# Mutating a minibinder against an Echinicola CHRD domain-containing protein

Our target was a CHRD domain-containing protein from Echinicola.

Target sequence: MNIKVKLSLLVMLIFSLSSCNELTDSLYEDNVLTYDLHTVSTEYGYTGEVIFKEFSNGKGVEVTIQLYGDASEDEYYFPAHLHFGAYEAGVDAGMASMLNGVDIRPLRSVTVLEGYSLSELMQDDYHIKVHLASSGPEYNVILVAGNVGKAAGQ

Starting minibinder sequence: QLLTEEELQAQNQEDEEEFQEELAEVEAALRAAGASAAEIAEELRSRRVKFRLRMLNRRELFDEAQAQ

Structure prediction before any mutation:
């Protein structure tokens, strides 16, 4: 086997490996929804965003909350919820889903919502709230909130 | 071996007093270094947030221990 044939086989192998890497990049649908999370409690001063990615296999939607602000070395989690309807200050709207708490070290959470799709999220009013604590008076302290889906178009 | 509610509150009070003394020292040092009022306010706000989160975590751990 001469050098030209071996080089051609190596180039073919490299392209094949590149193709495999391209296939793993299609784990999610191409469309990504991103919404702002606005400061509610100015004493705490967080801002953030929420990112929705839909799995190509129909498993559901991956929800990422990223906050910006004071990070801590200590372990703690800000409770996070997806609610029906547009956000209204002082209103405890019905909860559509509980999200994983925001880890205050990286200021981030990732939740897999089975049974949701991006199309479903875009067709209705939702909002996200991130609370200071899961119970007691601190539950009523909202750190950030933001409209999602149809509510965000308003 | 578990703290009582009274012991927790006494510890929290002591730590709060210590924290307020630390804040006063930080403010004085920033003023001496020529920091603006806005820079001082932001530094104190940030330190209060971190202290508050530490106290909330302490409360959670106490409540978990009592539930066991």
């Amino acid at each position: 086997m001469n050098i030209k044939v071996k080089l051609s086989l190596l180039v073919m192998l490299i392209f094949s490996l590149s193709s495999c890497n391209e296939l793993t990049d299609s784990l999610y649908e191409d469309n990504v929804l991103t919404y702002d999370l606005h400061t509610v409690s100015t004493e705490y001063g967080y801002t953030g965003e929420v990112i929705f990615k839909e799995f190509s296999n129909g498993k559901g939607v991956e929800v990422t909350i990223q906050l910006y602000g004071d990070a801590s070395e200590d372990e703690y989690y800000f409770p996070a919820h997806l609610h029906f309807g547009a956000y209204e200050a002082g209103v405890d709207a019905g909860m559509a889903s509980m999200l994983n708490g925001v880890d205050i070290r990286p200021l981030r959470s990732v939740t897999v919502l089975e049974g949701y799709s991006l199309s479903e999220l875009m067709q209705d009013d939702y909002h996200i709230k991130v609370h200071l604590a899961s119970s007691g008076p601190e539950y009523n302290v909202i750190l950030v909130a933001g409209n999602v889906g149809k509510a965000a178009g308003q | 071996q578990l703290l009582t509610e009274e012991e927790l509150q006494a510890q929290n009070q002591e730590d709060e007093e210590e924290f307020q003394e630390e804040l006063a020292e930080v403010e004085a040092a920033l003023r001496a270094a020529g920091a603006s009022a806005a820079e001082i306010a932001e530094e104190l706000r940030s330190r209060r947030v971190k202290f508050r989160l530490r106290m909330l975590n302490r409360r959670e751990l106490f409540d978990e221990a009592q539930a066991q």

The structures and binding effects that follow, however plausible, were all computed rather than measured.

## Round 1: K50L and R52F

The K50L, R52F variant was assessed first, and the predicted verdict was strongly detrimental. Both positions lay on the binder's second helix, the one facing the target. Arg52 had rested against the target's Tyr44 and formed a salt bridge with its Glu138. Phenylalanine, rigid and uncharged, only grazed them.

Leu50 fitted more closely than lysine against the target's Asp70 to Ser72, but the binder's Arg45 and Leu53 both lost contacts. Those wider losses probably outweighed the gain, and the starting design stayed.

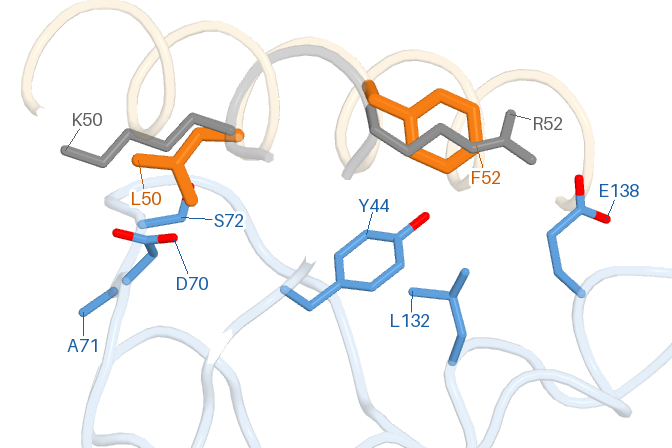
R52F and K50L, with old side chains in gray, new ones in orange, and target residues including Tyr44, Asp70 and Glu138 in blue. The close-ups each come from a single predicted structure, whose polar contacts are dashed; only those that persist from model to model count as bonds in the text.

## Round 2: R54L and L56Q

Introducing R54L and L56Q into the binder sharply decreased its predicted affinity. Arg54 had paired with the target's Asp74, while Leu56 had nestled among its Tyr76, Leu132 and Glu138. The variant could not be placed reliably, so we can only suspect the lost charge, the polar glutamine in a partly greasy site, or both.

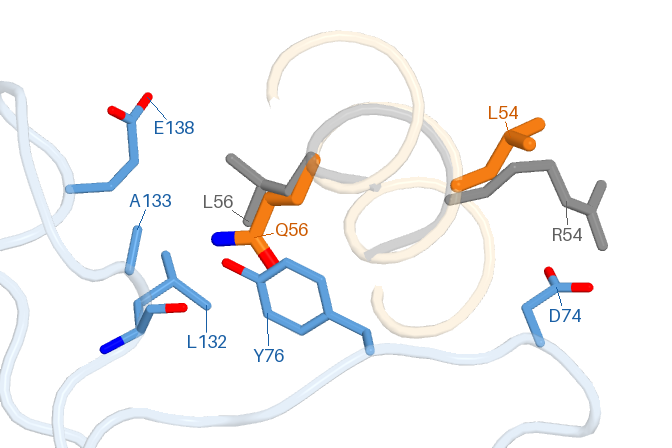
L56Q and R54L, laid onto the earlier design's pose, near target Asp74, Tyr76, Leu132 and Glu138.

## Round 3: V49K and L56I

Together, V49K and L56I greatly weakened modelled binding. The binder's Val49 had sat against the target's Tyr44 and Asp70. You might expect lysine to welcome a nearby aspartate, but no convincing complex emerged. Perhaps it was too long for the space, or perhaps isoleucine, which branches closer to the backbone, could not reproduce the fit of Leu56.

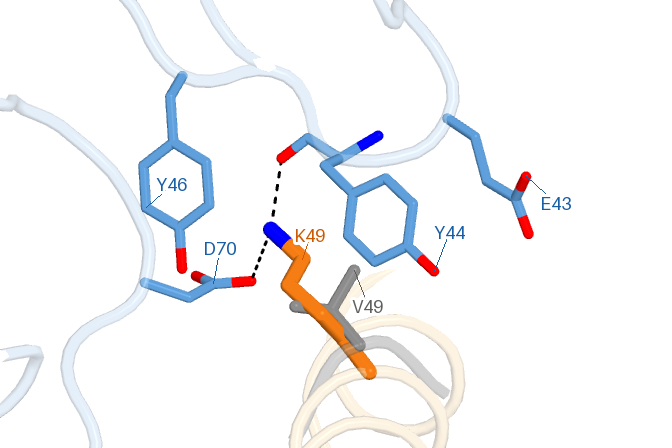
V49K beside target Glu43, Tyr44, Tyr46 and Asp70.

## Round 4: K50F and L53M

The K50F, L53M variant was predicted to engage the target far less strongly than the best design so far did. The binder's Lys50 had only brushed the target, whereas Leu53 had lain on a hydrophobic patch formed by the target's Phe78 and Ile104. Methionine is also hydrophobic, but longer and more flexible. Without a trustworthy pose, we cannot separate its effect from that of the new ring at position 50.

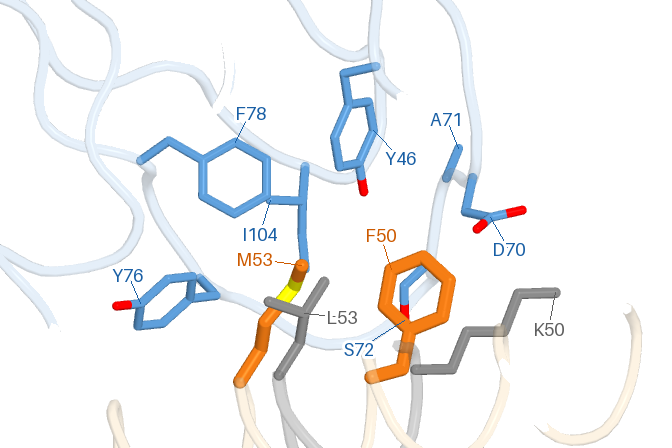
L53M and K50F with target residues including Asp70, Ala71, Phe78 and Ile104.

## Round 5: S46D and L53S

For S46D with L53S, the computed verdict was severely detrimental. Ser46 had formed a hydrogen bond with the target's Asp70, so aspartate would probably have set like charges side by side. Serine at position 53 would have offered little to the target's Phe78 and Ile104. Either explanation is reasonable, though the variant's placement was too uncertain to check them.

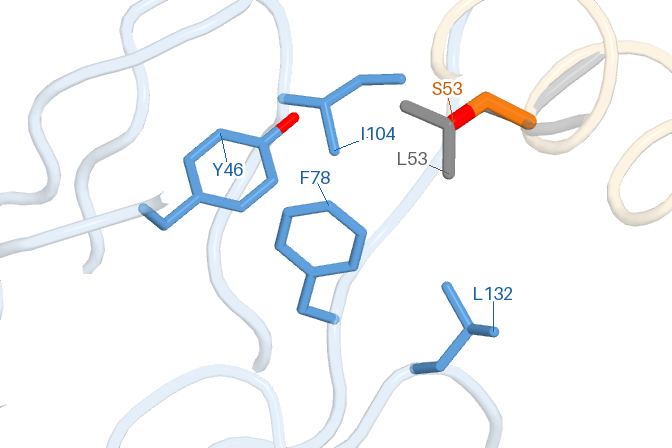
L53S, laid onto the earlier design's pose, near target Tyr46, Phe78, Ile104 and Leu132.

## Round 6: R52K

Introducing R52K left the binder's predicted affinity essentially unchanged. Like arginine, lysine lay against the target's Tyr44 and made the salt bridge to Glu138. Here one long, positive side chain apparently stood in for another. With no clear gain, the mutation was not kept.

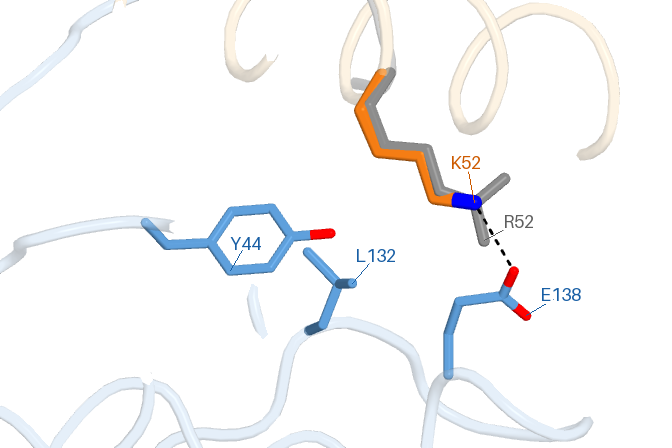
R52K beside target Tyr44, Leu132 and Glu138.

## Round 7: L53F and R54D

L53F with R54D was predicted to weaken binding drastically. There was no dependable complex to inspect. Phenylalanine may have been too bulky where leucine had met the target's Phe78 and Ile104, and reversing the charge at position 54 may have turned attraction to the target's Asp74 into repulsion.

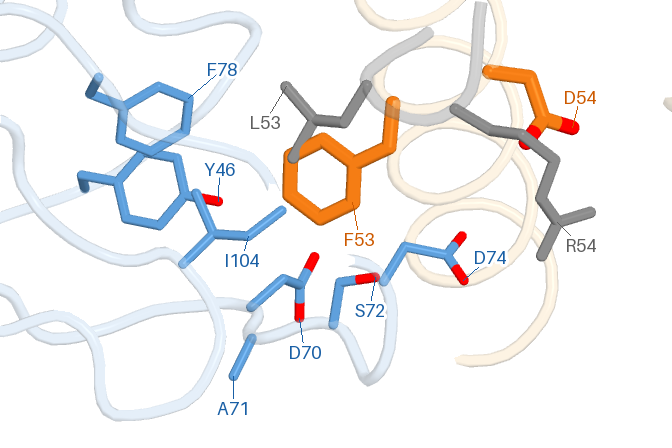
L53F and R54D with target residues including Asp74, Phe78 and Ile104.

## Round 8: R45K

As modelled, the R45K variant engaged the target much less strongly than the best design so far did. Consider what the binder's Arg45 had been doing. It had hydrogen-bonded to the target's backbone at Glu43 and Tyr44, leaned on Glu43, and formed a salt bridge with Asp70.

Lysine managed only a hydrogen bond to the backbone of the target's Thr42. The charge was the same, so the likely difference was arginine's broad guanidinium group, which can donate hydrogen bonds in several directions across one plane.

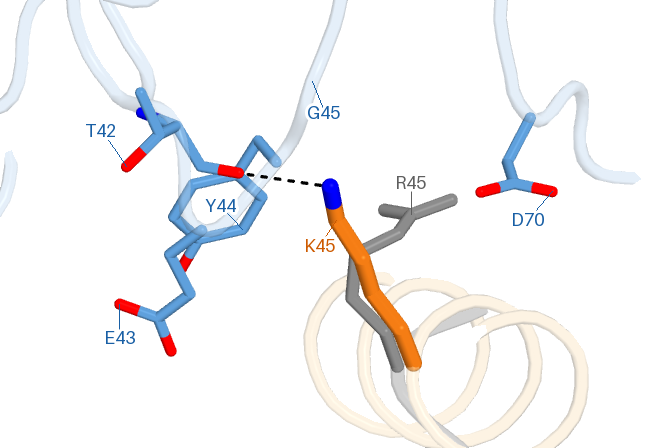
R45K beside target Thr42, Glu43, Tyr44, Gly45 and Asp70.

## Round 9: K50N and R52G

The K50N, R52G variant came next, and its predicted verdict was highly detrimental. Glycine left position 52 with no side chain to reach the target's Tyr44 or Glu138, and it also tends to destabilize helices. That seems more serious than replacing the lightly engaged Lys50, but the mutations came together and yielded no credible pose.

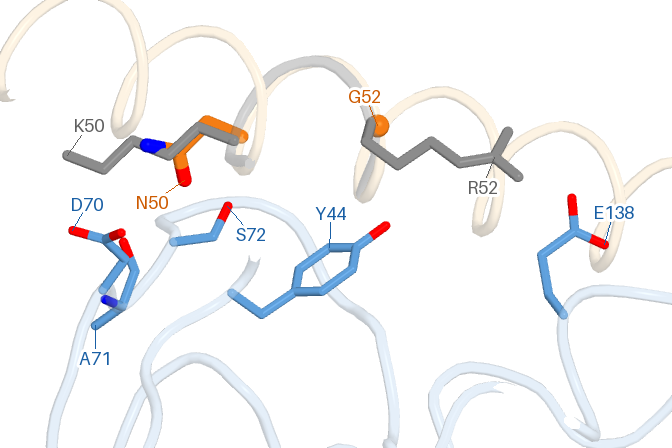
R52G and K50N with target residues including Tyr44, Asp70 and Glu138.

## Round 10: N57F

Introducing N57F into the binder increased its predicted affinity. Asn57, further along the second helix, had hydrogen-bonded to the backbone of the target's Glu75. Phenylalanine gave that up and spread across the target loop at Asp74, Glu75 and Tyr76.

Why would a greasy ring suit an acidic loop? Even charged residues present carbon surfaces, and covering these and the neighboring tyrosine may have been worth more than a hydrogen bond that water could also supply. This variant became the best design so far.

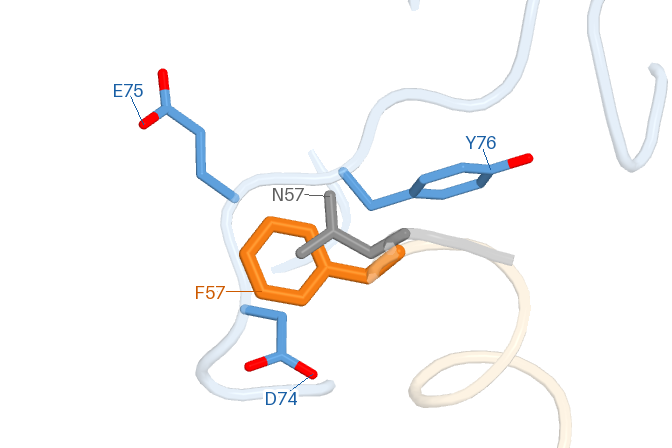
N57F beside target Asp74, Glu75 and Tyr76.

## Round 11: R45A and F57I

On that new background, R45A and F57I greatly weakened predicted binding. Alanine made no lasting contact in place of the arginine network. Ile57 still touched the target's Asp74 and Tyr76 but missed Glu75. Elsewhere, the binder's Arg52 lost its salt bridge, and Leu53 left the target's Ile104. Given round 8, losing Arg45 is the leading suspect, though isoleucine may have contributed.

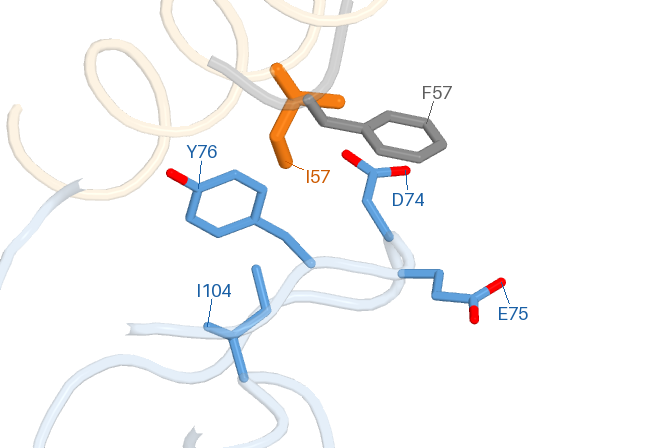
F57I with target Asp74, Glu75, Tyr76 and Ile104.

## Round 12: R54F

The R54F variant was expected to engage the target about as strongly as the best design so far did. With Phe57 present, Arg54 had merely skimmed the target's Asp74, and phenylalanine did likewise, so there was probably little to lose. The binder's Phe57 did slip off the target's Glu75 and Tyr76, and the contacts do not explain why that cost so little. Arg54 stayed.

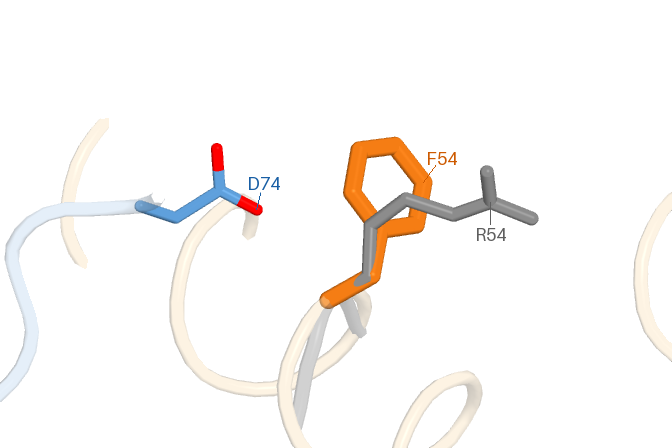
R54F beside target Asp74.

## Round 13: L56R and F57R

For L56R with F57R, the computed verdict was strongly detrimental. Yet the new contacts looked attractive. Arg56 hydrogen-bonded to the target's Tyr76 and paired with Glu138, while Arg57 reached both the backbone and the charge of its Glu75.

Now look at the price. Position 56 no longer touched the target's Leu132, the binder's Arg52 lost its own bridge to Glu138, and Leu53 came away from Ile104. The new ion pairs, which must compete with water, probably could not repay the lost hydrophobic packing.

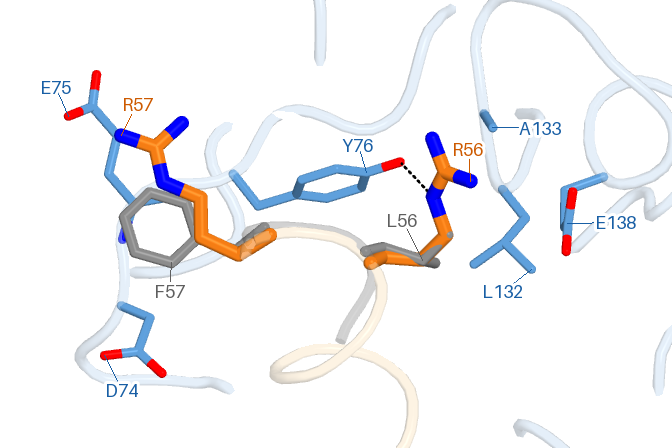
L56R and F57R with target residues including Glu75, Tyr76, Leu132 and Glu138.

## Round 14: R52K

Introducing R52K into the binder that now carried Phe57 steeply decreased its predicted affinity. Remember that the same mutation had been neutral in round 6. Lysine again kept the salt bridge to the target's Glu138, but this time it lost contact with Tyr44. That suggests the tyrosine mattered more than the charge pair, although the contacts do not reveal why lysine sat differently here.

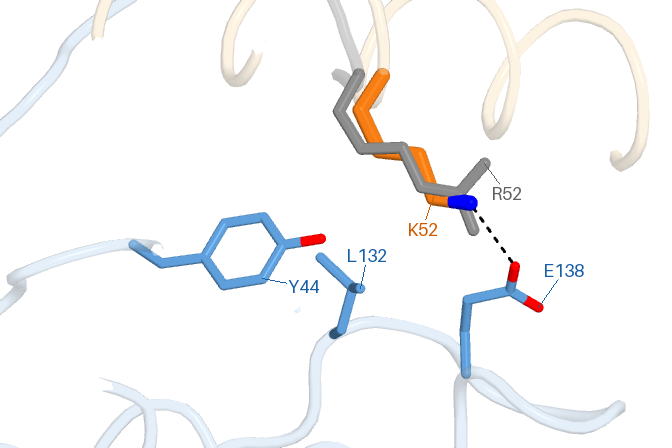
R52K near target Tyr44, Leu132 and Glu138.

## Round 15: L8F and L56K

L8F with L56K severely weakened modelled binding. Position 8, on the binder's first helix, had no stable contact with the target before or after. Lys56 abandoned leucine's site by the target's Tyr76 and Leu132 and turned up against Asp70. The whole binder had shifted, bringing Leu53 onto the target's Tyr44 and breaking the hydrogen bonds from Arg45 to the target's backbone. A charge at position 56 is the likelier cause, though an indirect effect of L8F remains possible.

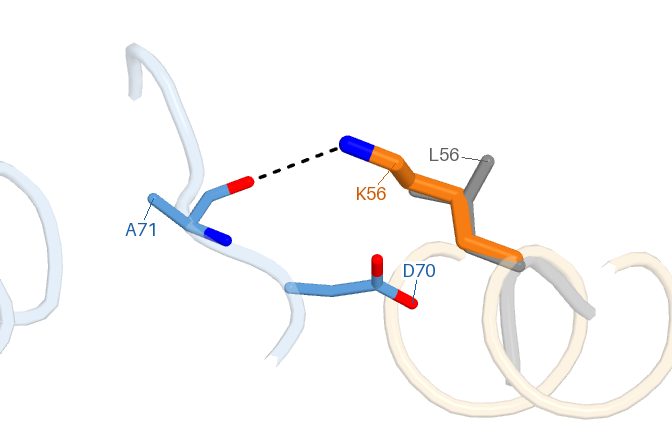
L56K near target Asp70 and Ala71, with the old binder laid onto the new pose.

## Round 16: L56Y and F57D

The L56Y, F57D variant was predicted to engage the target far less strongly than the best design so far did. Its position on the target remained unresolved. Tyrosine may have overfilled leucine's site, while aspartate would have replaced the ring with a negative charge facing the target's Asp74 and Glu75.

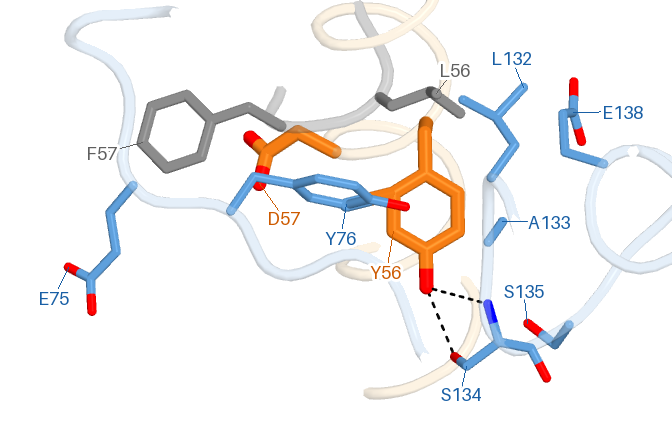
L56Y and F57D with target residues including Glu75, Tyr76, Leu132 and Glu138.

## Round 17: R52I and R58K

The R52I, R58K variant was assessed, and the predicted verdict was beneficial. Ile52 surrendered the salt bridge to the target's Glu138 but stayed against Tyr44, consistent with our reading of round 14. Meanwhile, the binder's Arg54 settled onto the target's Asp74, and Phe57 lost touch with Tyr76.

Neither arginine nor lysine at position 58 held a contact with the target. A compact hydrophobic fit at position 52 is therefore a tempting explanation, but neither mutation was tested alone. Both were carried forward.

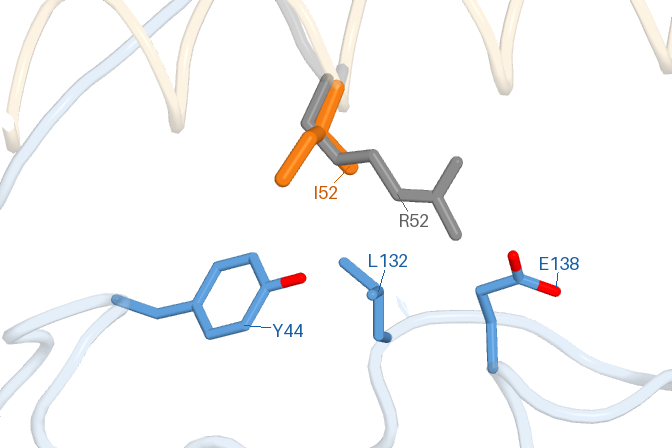
R52I beside target Tyr44, Leu132 and Glu138.

## Round 18: N12T and F19H

Introducing N12T and F19H left predicted affinity about where it was. Both positions lay on the binder's first helix, and neither the old nor the new side chains consistently reached the target, which probably explains the indifference. Neither mutation was kept.

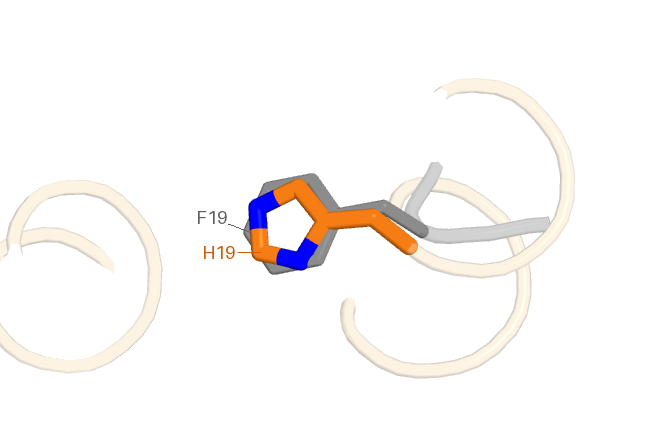
F19H, with no target residue close enough to be drawn.

## The final design and what the target favors

The best design overall came from round 17. It carried R52I, N57F and R58K, and it was predicted to bind far better than the starting design, with a confidently modelled interface.

Final sequence: QLLTEEELQAQNQEDEEEFQEELAEVEAALRAAGASAAEIAEELRSRRVKFILRMLFKRELFDEAQAQ

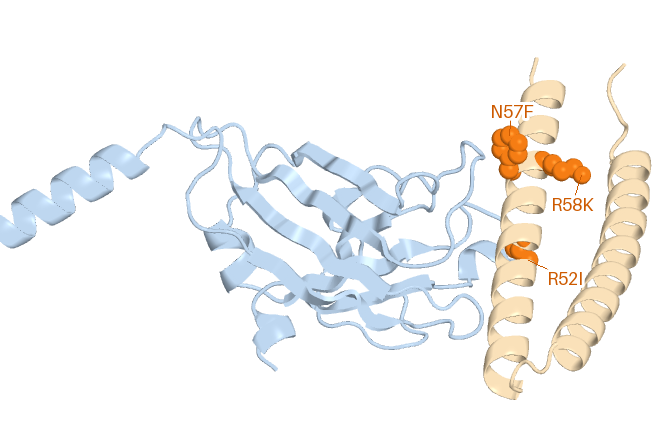
The whole final complex, with the target in pale blue, the binder in pale orange, and side chains that differ from the start as orange spheres.

So what should we take away? The predictions favor a helix laid across the target's loops, with a polar anchor at one end. That means arginine at binder position 45, reaching the target's Asp70 and the backbone of Glu43 and Tyr44. Beside it, the binder's Ser46 hydrogen-bonded to Asp70.

Along the middle, they favor aliphatic side chains: Val49 against the target's Tyr44, Tyr46 and Asp70, Ile52 against Tyr44, Leu53 on Phe78 and Ile104, and Leu56 among Tyr76, Leu132 and Glu138. At position 57 they favor phenylalanine over the target's Asp74 and Glu75. Around the edges, the binder's Lys50, Arg54 and Glu60 met the target's Asp70, Asp74 and Tyr76 respectively, with position 54 also tolerating phenylalanine when tested.

The predictions argue against replacing Arg45, even with lysine, and against losing contact between position 52 and the target's Tyr44. More tentatively, because those mutations came in pairs, they discourage reshaping Leu53 or Leu56 and placing charges at positions 46, 49, 56 or 57. Acidic as this site is, the models favor preserving its hydrophobic packing over adding salt bridges.